The target is a bacterial FeS cluster biogenesis domain-containing protein.

Target sequence: MYIATNQETCEKIGEVLAAQADKPQNIRIFIAGMGCSGPSFGLGLDNVNENDFSESINGVNFVVEQSVYDTVGEIKVEWVGNGYSVQPVTPAASACGSCSSCG

Starting minibinder sequence: SYEEEALRRFQERMSRAADEVLELVKEGKEEEARRAKRRYLSEFMREALKYGIEEMKEDFHAFRANMNLILSN

Modelled complex:
């Protein structure tokens, strides 16, 4: 399993997918930046490429690049009322304590 | 407490802003939605930095992830 999520989150994402039927119908999870608390993640609509892992959960197709998965492991996606919280399920010790690339 | 009240108001404003942007997208008003997204992201980022409350920064990051999903770059 590459993505940890719940039904409420998938329902919220489904609303966005329905509103944008002319866009790719896959949810790409990507590293948007690097902070002192580890990587920041983003969500986007994108196609599935050969170097991706993909997983369908509650009717939503999630896509993550293999190198991203290799770096951070399983990723949790949760709706939190005003947006999506996206973070690794198991923070690596180095990710938690590493600030070499943070500002 | 004062911090709890400030956080609640921040969350409510972001939730309403997210609904507004999504509604504009559903109506096919992409340019209007992008302007609203830009204004809200700027407004909420400044507010989160001004108060320095860690939970407000986390809420802003979640809001930004939502905005970027709704209006993908």
């Amino acid at each position: 399993m590459y993505i940890a999520t719940n039904q409420e989150t998938c329902e919220k994402i489904g609303e966005v997918l329905a509103a944008q039927a002319d866009k790719p119908q896959n949810i790409r999870i990507f590293i948007a930046g690097m902070g002192c608390s580890g990587p920041s993640f983003g969500l986007g609509l994108d196609n599935v490429n050969e170097n991706d892992f993909s997983e369908s959960i509650n009717g939503v197709n999630f896509v993550v690049e293999q190198s991203v998965y290799d770096t951070v492991g399983e990723i949790k996606v949760e709706w939190v009322g005003n947006g999506y919280s996206v973070q690794p399920v198991t923070p690596a010790a180095s990710a938690c304590g590493s600030c070499s690339s943070c500002g | 407490s004062y911090e709890e009240e400030a956080l609640r108001r921040f969350q409510e404003r972001m939730s309403r802003a997210a609904d507004e942007v999504l509604e504009l997208v559903k109506e096919g008003k992409e340019e209007e939605a992008r302007r609203a997204k830009r204004r809200y992201l700027s407004e909420f980022m400044r507010e989160a930095l001004k108060y320095g409350i860690e939970e407000m920064k986390e809420d802003f990051h979640a809001f930004r992830a939502n905005m970027n999903l709704i209006l993908s770059n």

All structures and binding outcomes described here were predicted by computation rather than measured.

## Design 1: L22K

The predicted outcome of L22K for engagement of the target was a loss. Leu22, in the binder's first helix, had grazed target Ala19, whereas lysine found no steady partner. Binder Met14 also lost contact with target Asn82, and binder Val25 with target Gln20. A charged side chain may have suited this nonpolar spot poorly. The starting design remained the current lead.

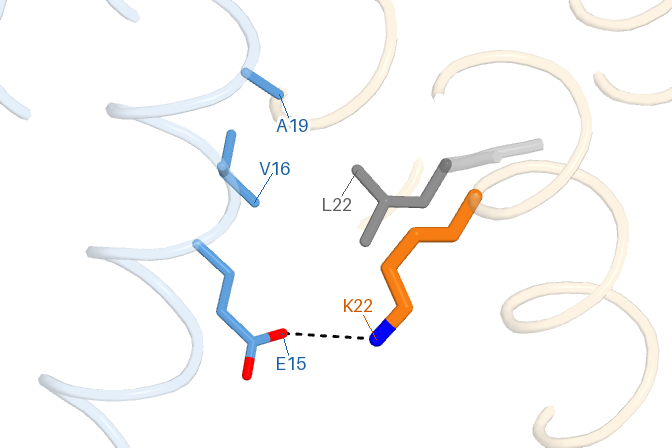
L22K near target Glu15, Val16 and Ala19, with the old side chain in gray, the new one in orange and target residues in blue. Each close-up shows one of several predicted models, with close polar atoms joined by dashes; only those that persist from model to model count as bonds in the text.

## Design 2: S15N+A62M

In the S15N+A62M variant, the modelled interaction was greatly weakened. In helix 1, Ser15 had only brushed target Gly81 and Asn82, while Asn15 hydrogen-bonded to the Gly81 backbone and rested against Asn82. In helix 3, Met62 kept alanine's contacts with target Gly83 and Tyr84 and added Val80 and Ser85. These gains did not explain the loss, and neither mutation could be blamed alone. Both were dropped.

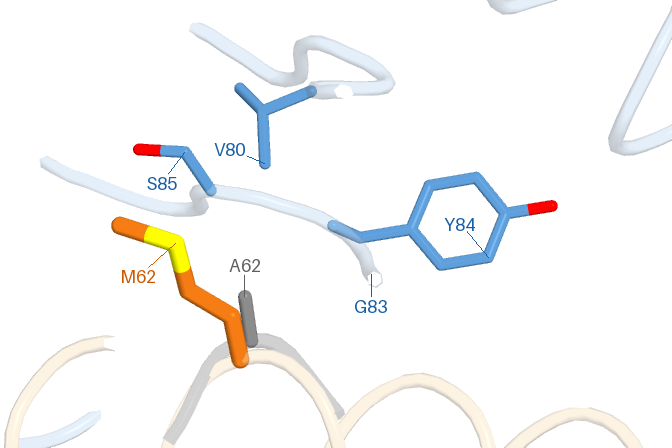
A62M with target Val80, Gly83, Tyr84 and Ser85.

## Design 3: A62H

A62H left predicted binding about level with the current lead. Like methionine, histidine reached target Val80 and Ser85 while preserving the backbone-to-backbone hydrogen bond with Tyr84. Elsewhere, binder Met14 came away from target Asn82, which may have offset any benefit of the broader contact. The mutation was not kept.

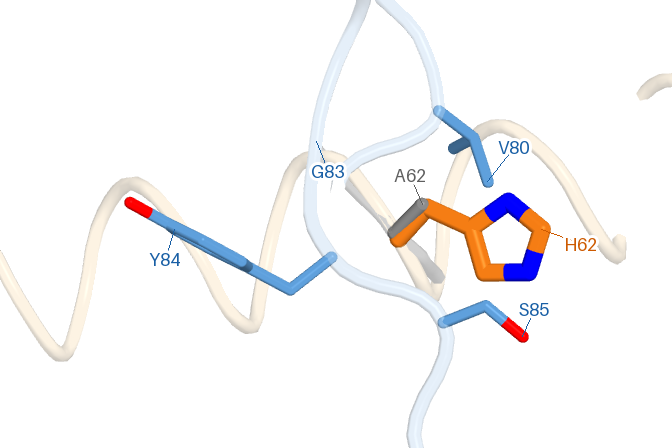
A62H with target Val80, Gly83, Tyr84 and Ser85.

## Design 4: A65V

A65V rendered the binder more potent in predicted binding. Ala65, in helix 3, had scarcely reached the target strand residues Leu43 and Tyr84, and valine settled against both. Its two extra methyl groups probably filled space beside these hydrophobic side chains. Binder Ser15 also gained a hydrogen bond to the target Gly81 backbone and contact with Asn82, while the backbone of binder Asp59 bonded to target Asn82. This design became the current lead.

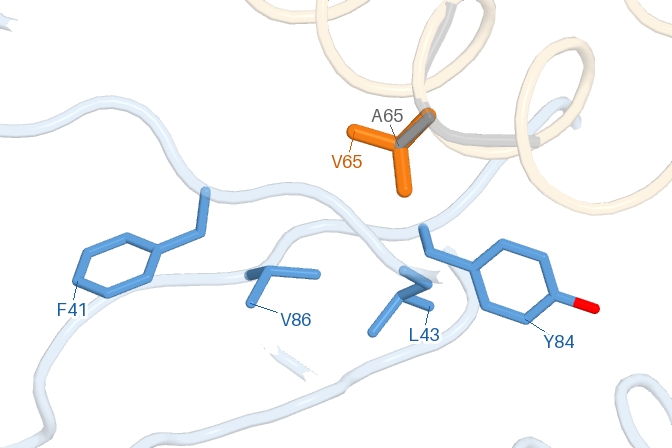
A65V with target Phe41, Leu43, Tyr84 and Val86.

## Design 5: A18Y

All told, the A18Y variant was predicted to bind far more weakly. Ala18, in helix 1, had lightly touched target Asn82, and tyrosine instead skimmed Glu15 and Val16. The contacts recently gained by binder Ser15 and Asp59 disappeared. The bulky ring may have pushed the binder off the target's Gly81–Asn82 loop without finding useful packing of its own. Alanine stayed.

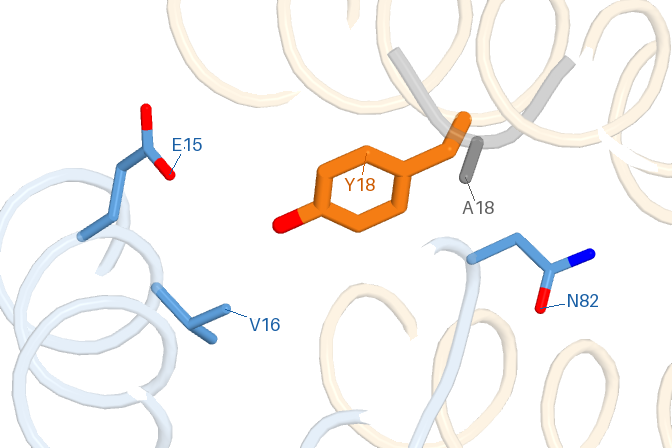
A18Y near target Glu15, Val16 and Asn82.

## Design 6: A62L

A62L likely made the binder looser than the current lead, according to the prediction. Leucine retained alanine's contacts and extended to target Val80 and Ser85, but binder Met14 and Ser15 lost their hold on the Gly81–Asn82 loop. Taken with the methionine variant, this suggested that a large, purely hydrophobic side chain suited position 62 poorly, even when it touched more of the target. The lead was unchanged.

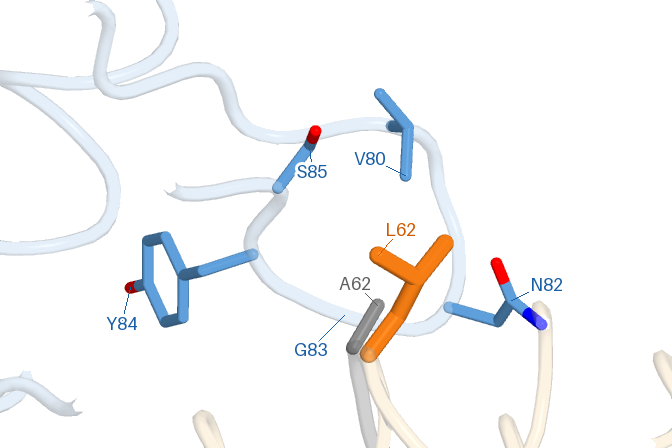
A62L with target Val80, Asn82, Gly83, Tyr84 and Ser85.

## Design 7: K26S

The computed outcome of K26S was essentially no change. At this helix 1 position, lysine and serine both lay against target Ala19. That small nonpolar contact apparently required neither the length nor the charge of lysine. The current lead kept Lys26.

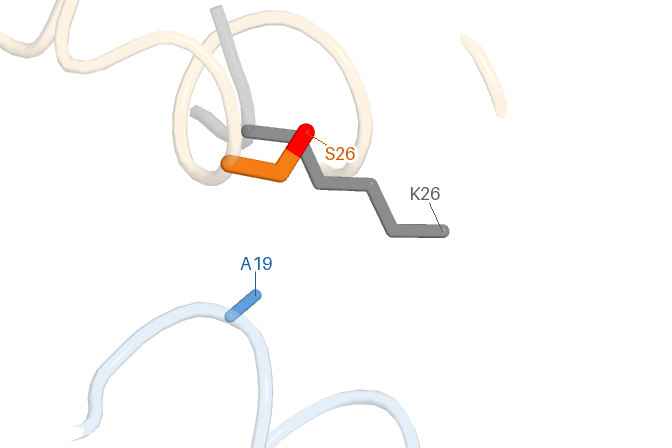
K26S beside target Ala19.

## Design 8: N66M+I70V

In the N66M+I70V variant, the predicted interaction was preserved. Both positions lay in helix 3. Met66 maintained asparagine's contacts with target Gly83 and Tyr84 and added Trp79. Val70, like isoleucine, met target Val16 and hydrogen-bonded through its backbone to Gln20. The mutations may each have been neutral, or their effects may have cancelled. Neither was carried forward.

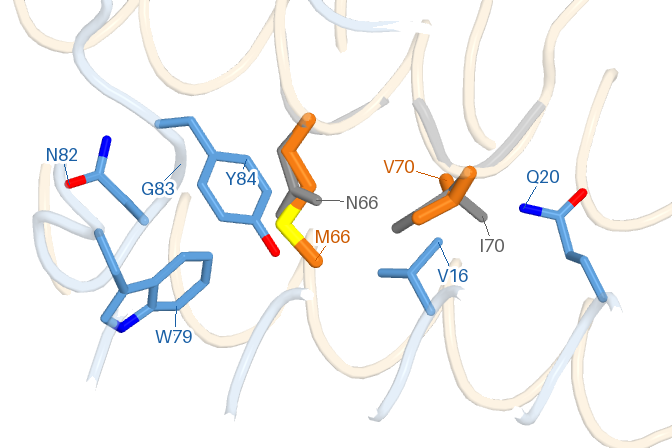
N66M+I70V with target Val16, Gln20, Trp79, Gly83 and Tyr84.

## Design 9: A6R+A62H

With A6R+A62H, predicted binding rose above the current lead. Position 6, in helix 1, had no steady target contact as either alanine or arginine. His62 again added target Val80 and Ser85, while binder Ser15 lost its contacts with target Gly81 and Asn82.

A62H alone had been neutral, but that was before Val65 was present, so the gain could not be assigned to either mutation, and the contacts offered no clear explanation. Both joined A65V in the new lead.

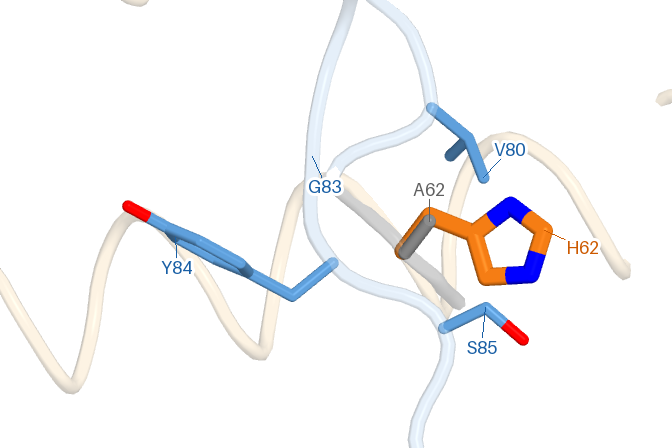
A62H, from A6R+A62H, with target Val80, Gly83, Tyr84 and Ser85.

## Design 10: F63L+N68G

F63L+N68G rendered the binder less potent in the prediction. Before and after, position 63 only grazed target Asn82 and Gly83, and position 68 only grazed Leu43, so contacts did not account for the loss. Flexible glycine may have destabilized helix 3, or the phenylalanine may have supported the binder's own fold. The pair was discarded.

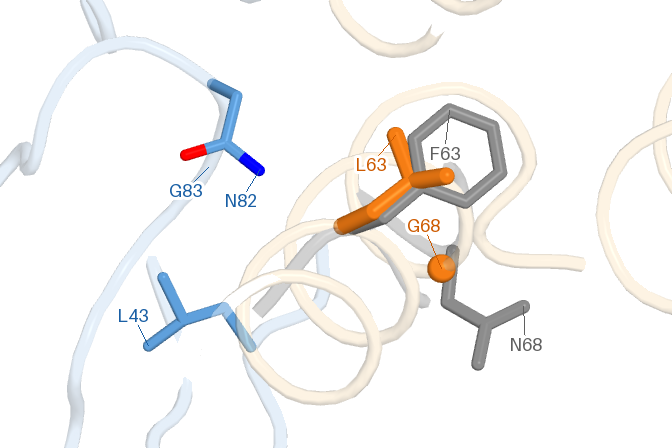
F63L+N68G near target Leu43, Asn82 and Gly83.

## Design 11: D59I+L69I

Overall, the D59I+L69I variant was predicted to bind far more weakly. In helix 3, Leu69 had nestled among target Val16, Leu43, Gly44, Leu45 and Tyr84, and Asp59 had lightly touched Asn82. The binder now adopted a different pose, in which neither isoleucine held a steady contact. Isoleucine branches closer to the backbone than leucine and may have fitted that hydrophobic pocket badly, although D59I could also have contributed. Neither was kept.

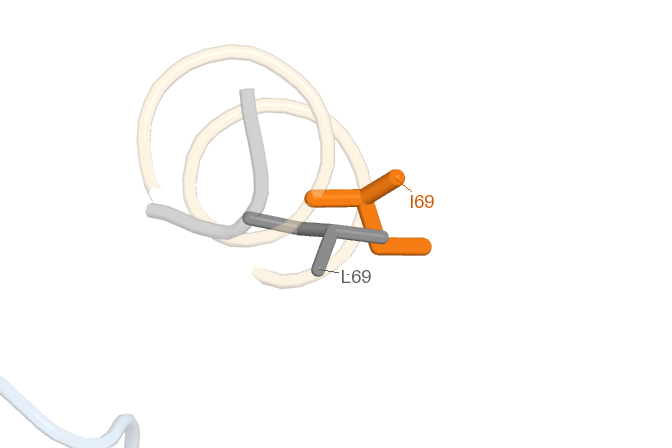
L69I with the old binder laid onto the new pose and no target residue close enough to draw.

## Design 12: Q11N+I70W

Q11N+I70W was predicted to give a much looser binder. Gln11, in helix 1, had brushed target Asn82, while Ile70 had leaned on Val16 and bonded through its backbone to Gln20. The variant could not be placed reliably on the target, so its contacts were unknown. Since the design containing Val70 had been tolerated, crowding by the much larger tryptophan was plausible, but it was not separated from Q11N. The current lead stood.

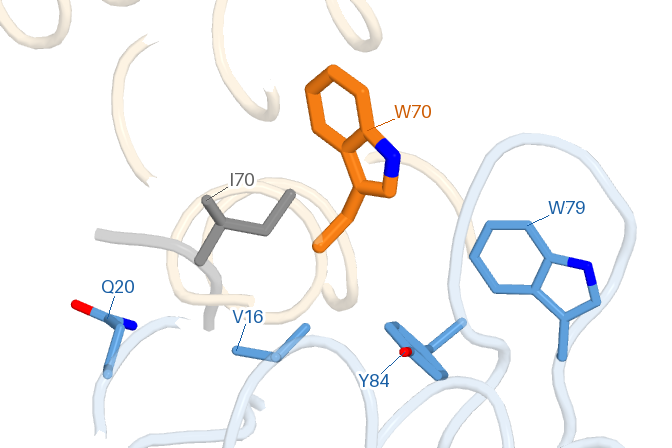
I70W, with the variant laid onto the earlier design's pose, near target Val16, Gln20, Trp79 and Tyr84.

## Design 13: M14I+H62N

M14I+H62N brought no appreciable change in modelled engagement. Ile14 lay against target Asn82 as methionine had. Asn62 reproduced histidine's contacts with target Val80, Gly83, Tyr84 and Ser85, including the backbone hydrogen bond. This was consistent with position 62 accepting polar side chains of moderate size. The current lead kept Met14 and His62.

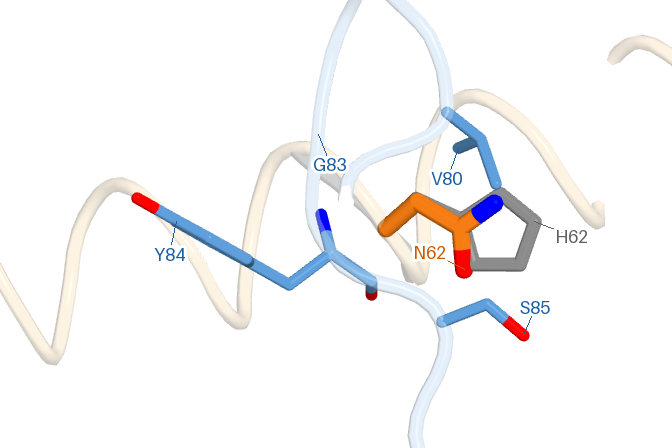
H62N with target Val80, Gly83, Tyr84 and Ser85.

## Design 14: E30K+F63Y

In the E30K+F63Y variant, the predicted interaction was weakened. The charge reversal in helix 2 traded a salt bridge with target Lys23 for one with Asp22. Tyr63, like phenylalanine, only skimmed target Asn82 and Gly83. Binder Asn66 gained contact with target Trp79 and binder Leu69 gained a backbone hydrogen bond to target Gln20, but binder Val25 lost its contact with Gln20.

These exchanges did not identify a cause. Both designs that replaced Phe63 had fared worse, though each carried a second mutation. The lead was unchanged.

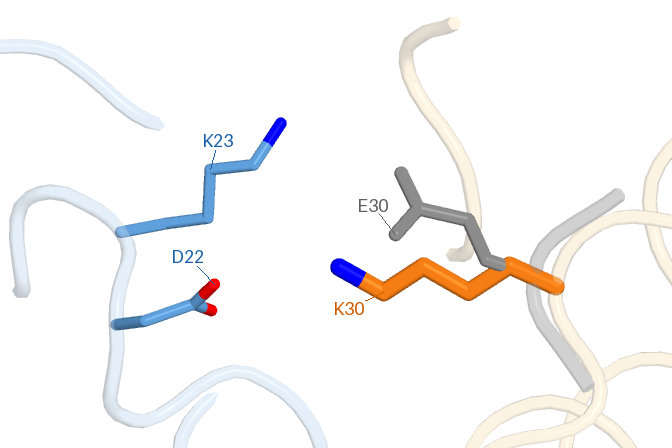
E30K with target Asp22 and Lys23.

## Design 15: V25N

V25N sent predicted binding far below the current lead. Val25, in helix 1, had rested against target Gln20, and with asparagine no trustworthy arrangement of the complex emerged. Other designs had lost that contact at less cost, so the polar side chain may have disturbed something more, such as the hydrophobic packing that positioned helix 1. Valine stayed.

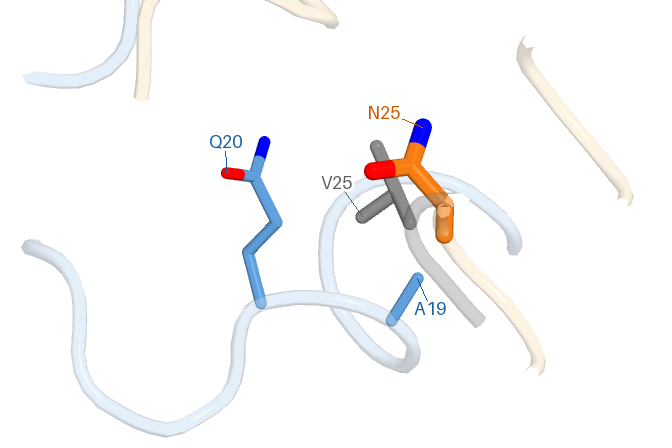
V25N, with the variant laid onto the earlier design's pose, near target Ala19 and Gln20.

## Design 16: M14S

M14S rendered the binder more potent in computed binding. Methionine had simply lain against target Asn82, whereas serine kept that contact and added a hydrogen bond. Along helix 1, Ser15 regained its contacts with target Gly81 and Asn82, and Lys26 formed a salt bridge with target Glu15, although Val25 left target Gln20. A small hydroxyl side chain probably matched the polar loop better than methionine did. This design became the current lead.

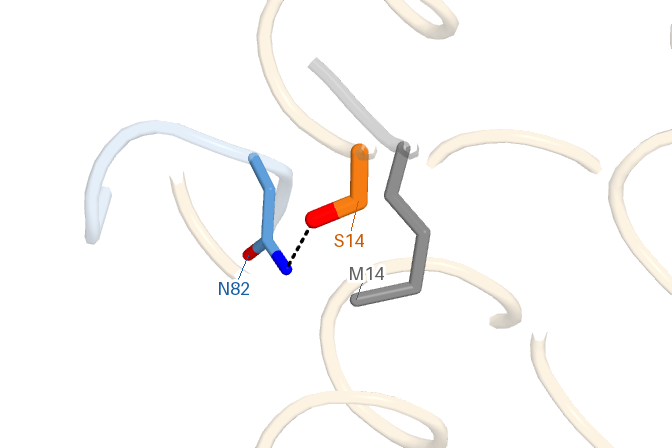
M14S beside target Asn82.

## Design 17: L69H

All told, the L69H variant was expected to bind far more weakly. Histidine still touched target Val16, Leu43 and Tyr84, but lost leucine's contacts with Gly44 and Leu45 and the backbone hydrogen bond to Gln20. Binder His61 also lost its hydrogen bond to the target Phe41 backbone. A flat, polar ring was probably a poor fit for this hydrophobic pocket, and here no second mutation clouded the importance of Leu69. It was retained.

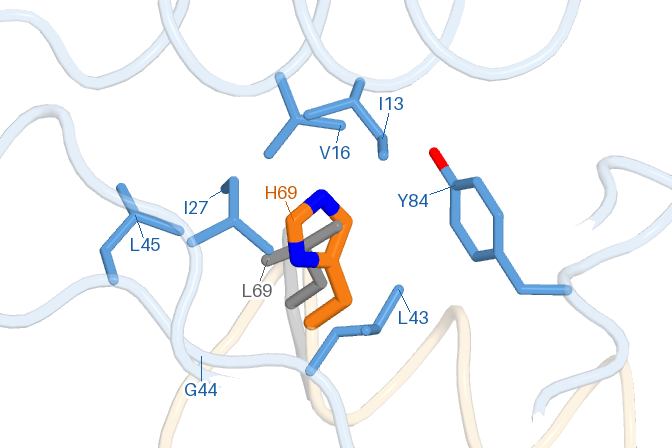
L69H with target Ile13, Val16, Ile27, Leu43, Gly44, Leu45 and Tyr84.

## Design 18: L71M

L71M likely made the binder neither tighter nor looser, going by the prediction. Leu71, in the loop after helix 3, had only grazed target Gln20, and methionine made no lasting contact. Binder Val25 returned to target Gln20, while binder Lys26 lost its salt bridge with target Glu15. The position appeared peripheral, and the mutation was not kept.

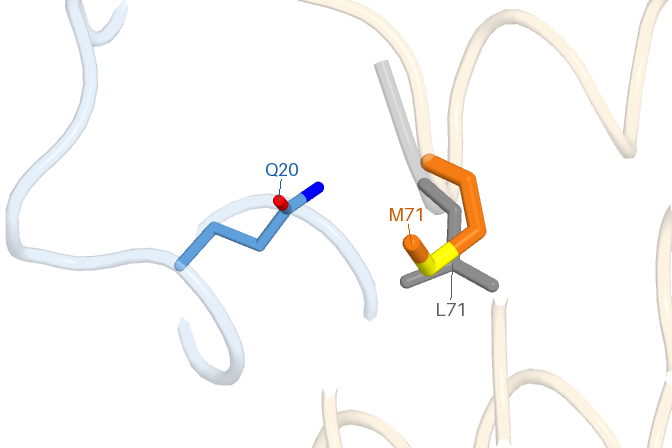
L71M near target Gln20.

## The final binder and what the target favored

The best overall was design 16, carrying A6R+M14S+A62H+A65V. It was predicted to bind far better than the starting design, with a confidently modelled interface.

Final sequence: SYEEERLRRFQERSSRAADEVLELVKEGKEEEARRAKRRYLSEFMREALKYGIEEMKEDFHHFRVNMNLILSN

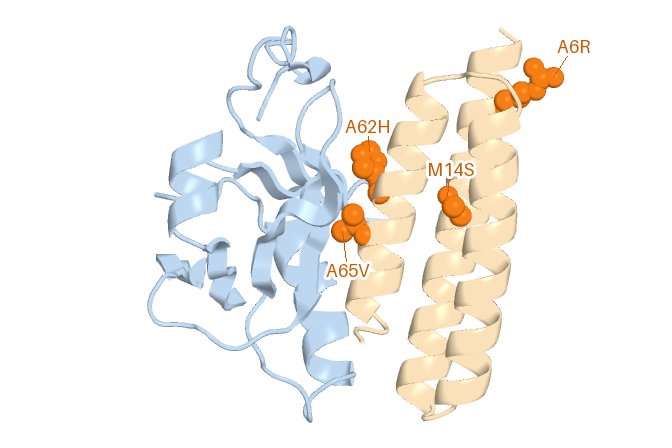
The whole final complex, with the target in pale blue, the binder in pale orange and the side chains that differ from the start as orange spheres.

The predictions favored a binder whose third helix placed well-fitted aliphatic side chains against target Leu43 and Tyr84: leucine at 69, which also reached Val16, Gly44 and Leu45, and valine at 65. Position 62 supplied a backbone hydrogen bond to target Tyr84 and accepted alanine, histidine or asparagine. Binder Asp59, His61, Asn66 and Ile70 added hydrogen bonds around this core.

In helix 1, the predictions favored small polar side chains facing the target's Gly81–Asn82 loop, namely Ser14 and Ser15, followed by a small residue at 18 and nonpolar ones at 22 and 25.

They disfavored histidine at 69, polar or charged replacements at 22 and 25, a bulky ring at 18 and large hydrophobic side chains at 62. Paired mutations also counted, less certainly, against isoleucine at 69, tryptophan at 70, glycine at 68 and replacing Phe63. Added contacts alone did not reliably improve predicted binding, which appeared to depend on matching each side chain's shape and polarity to its part of the target.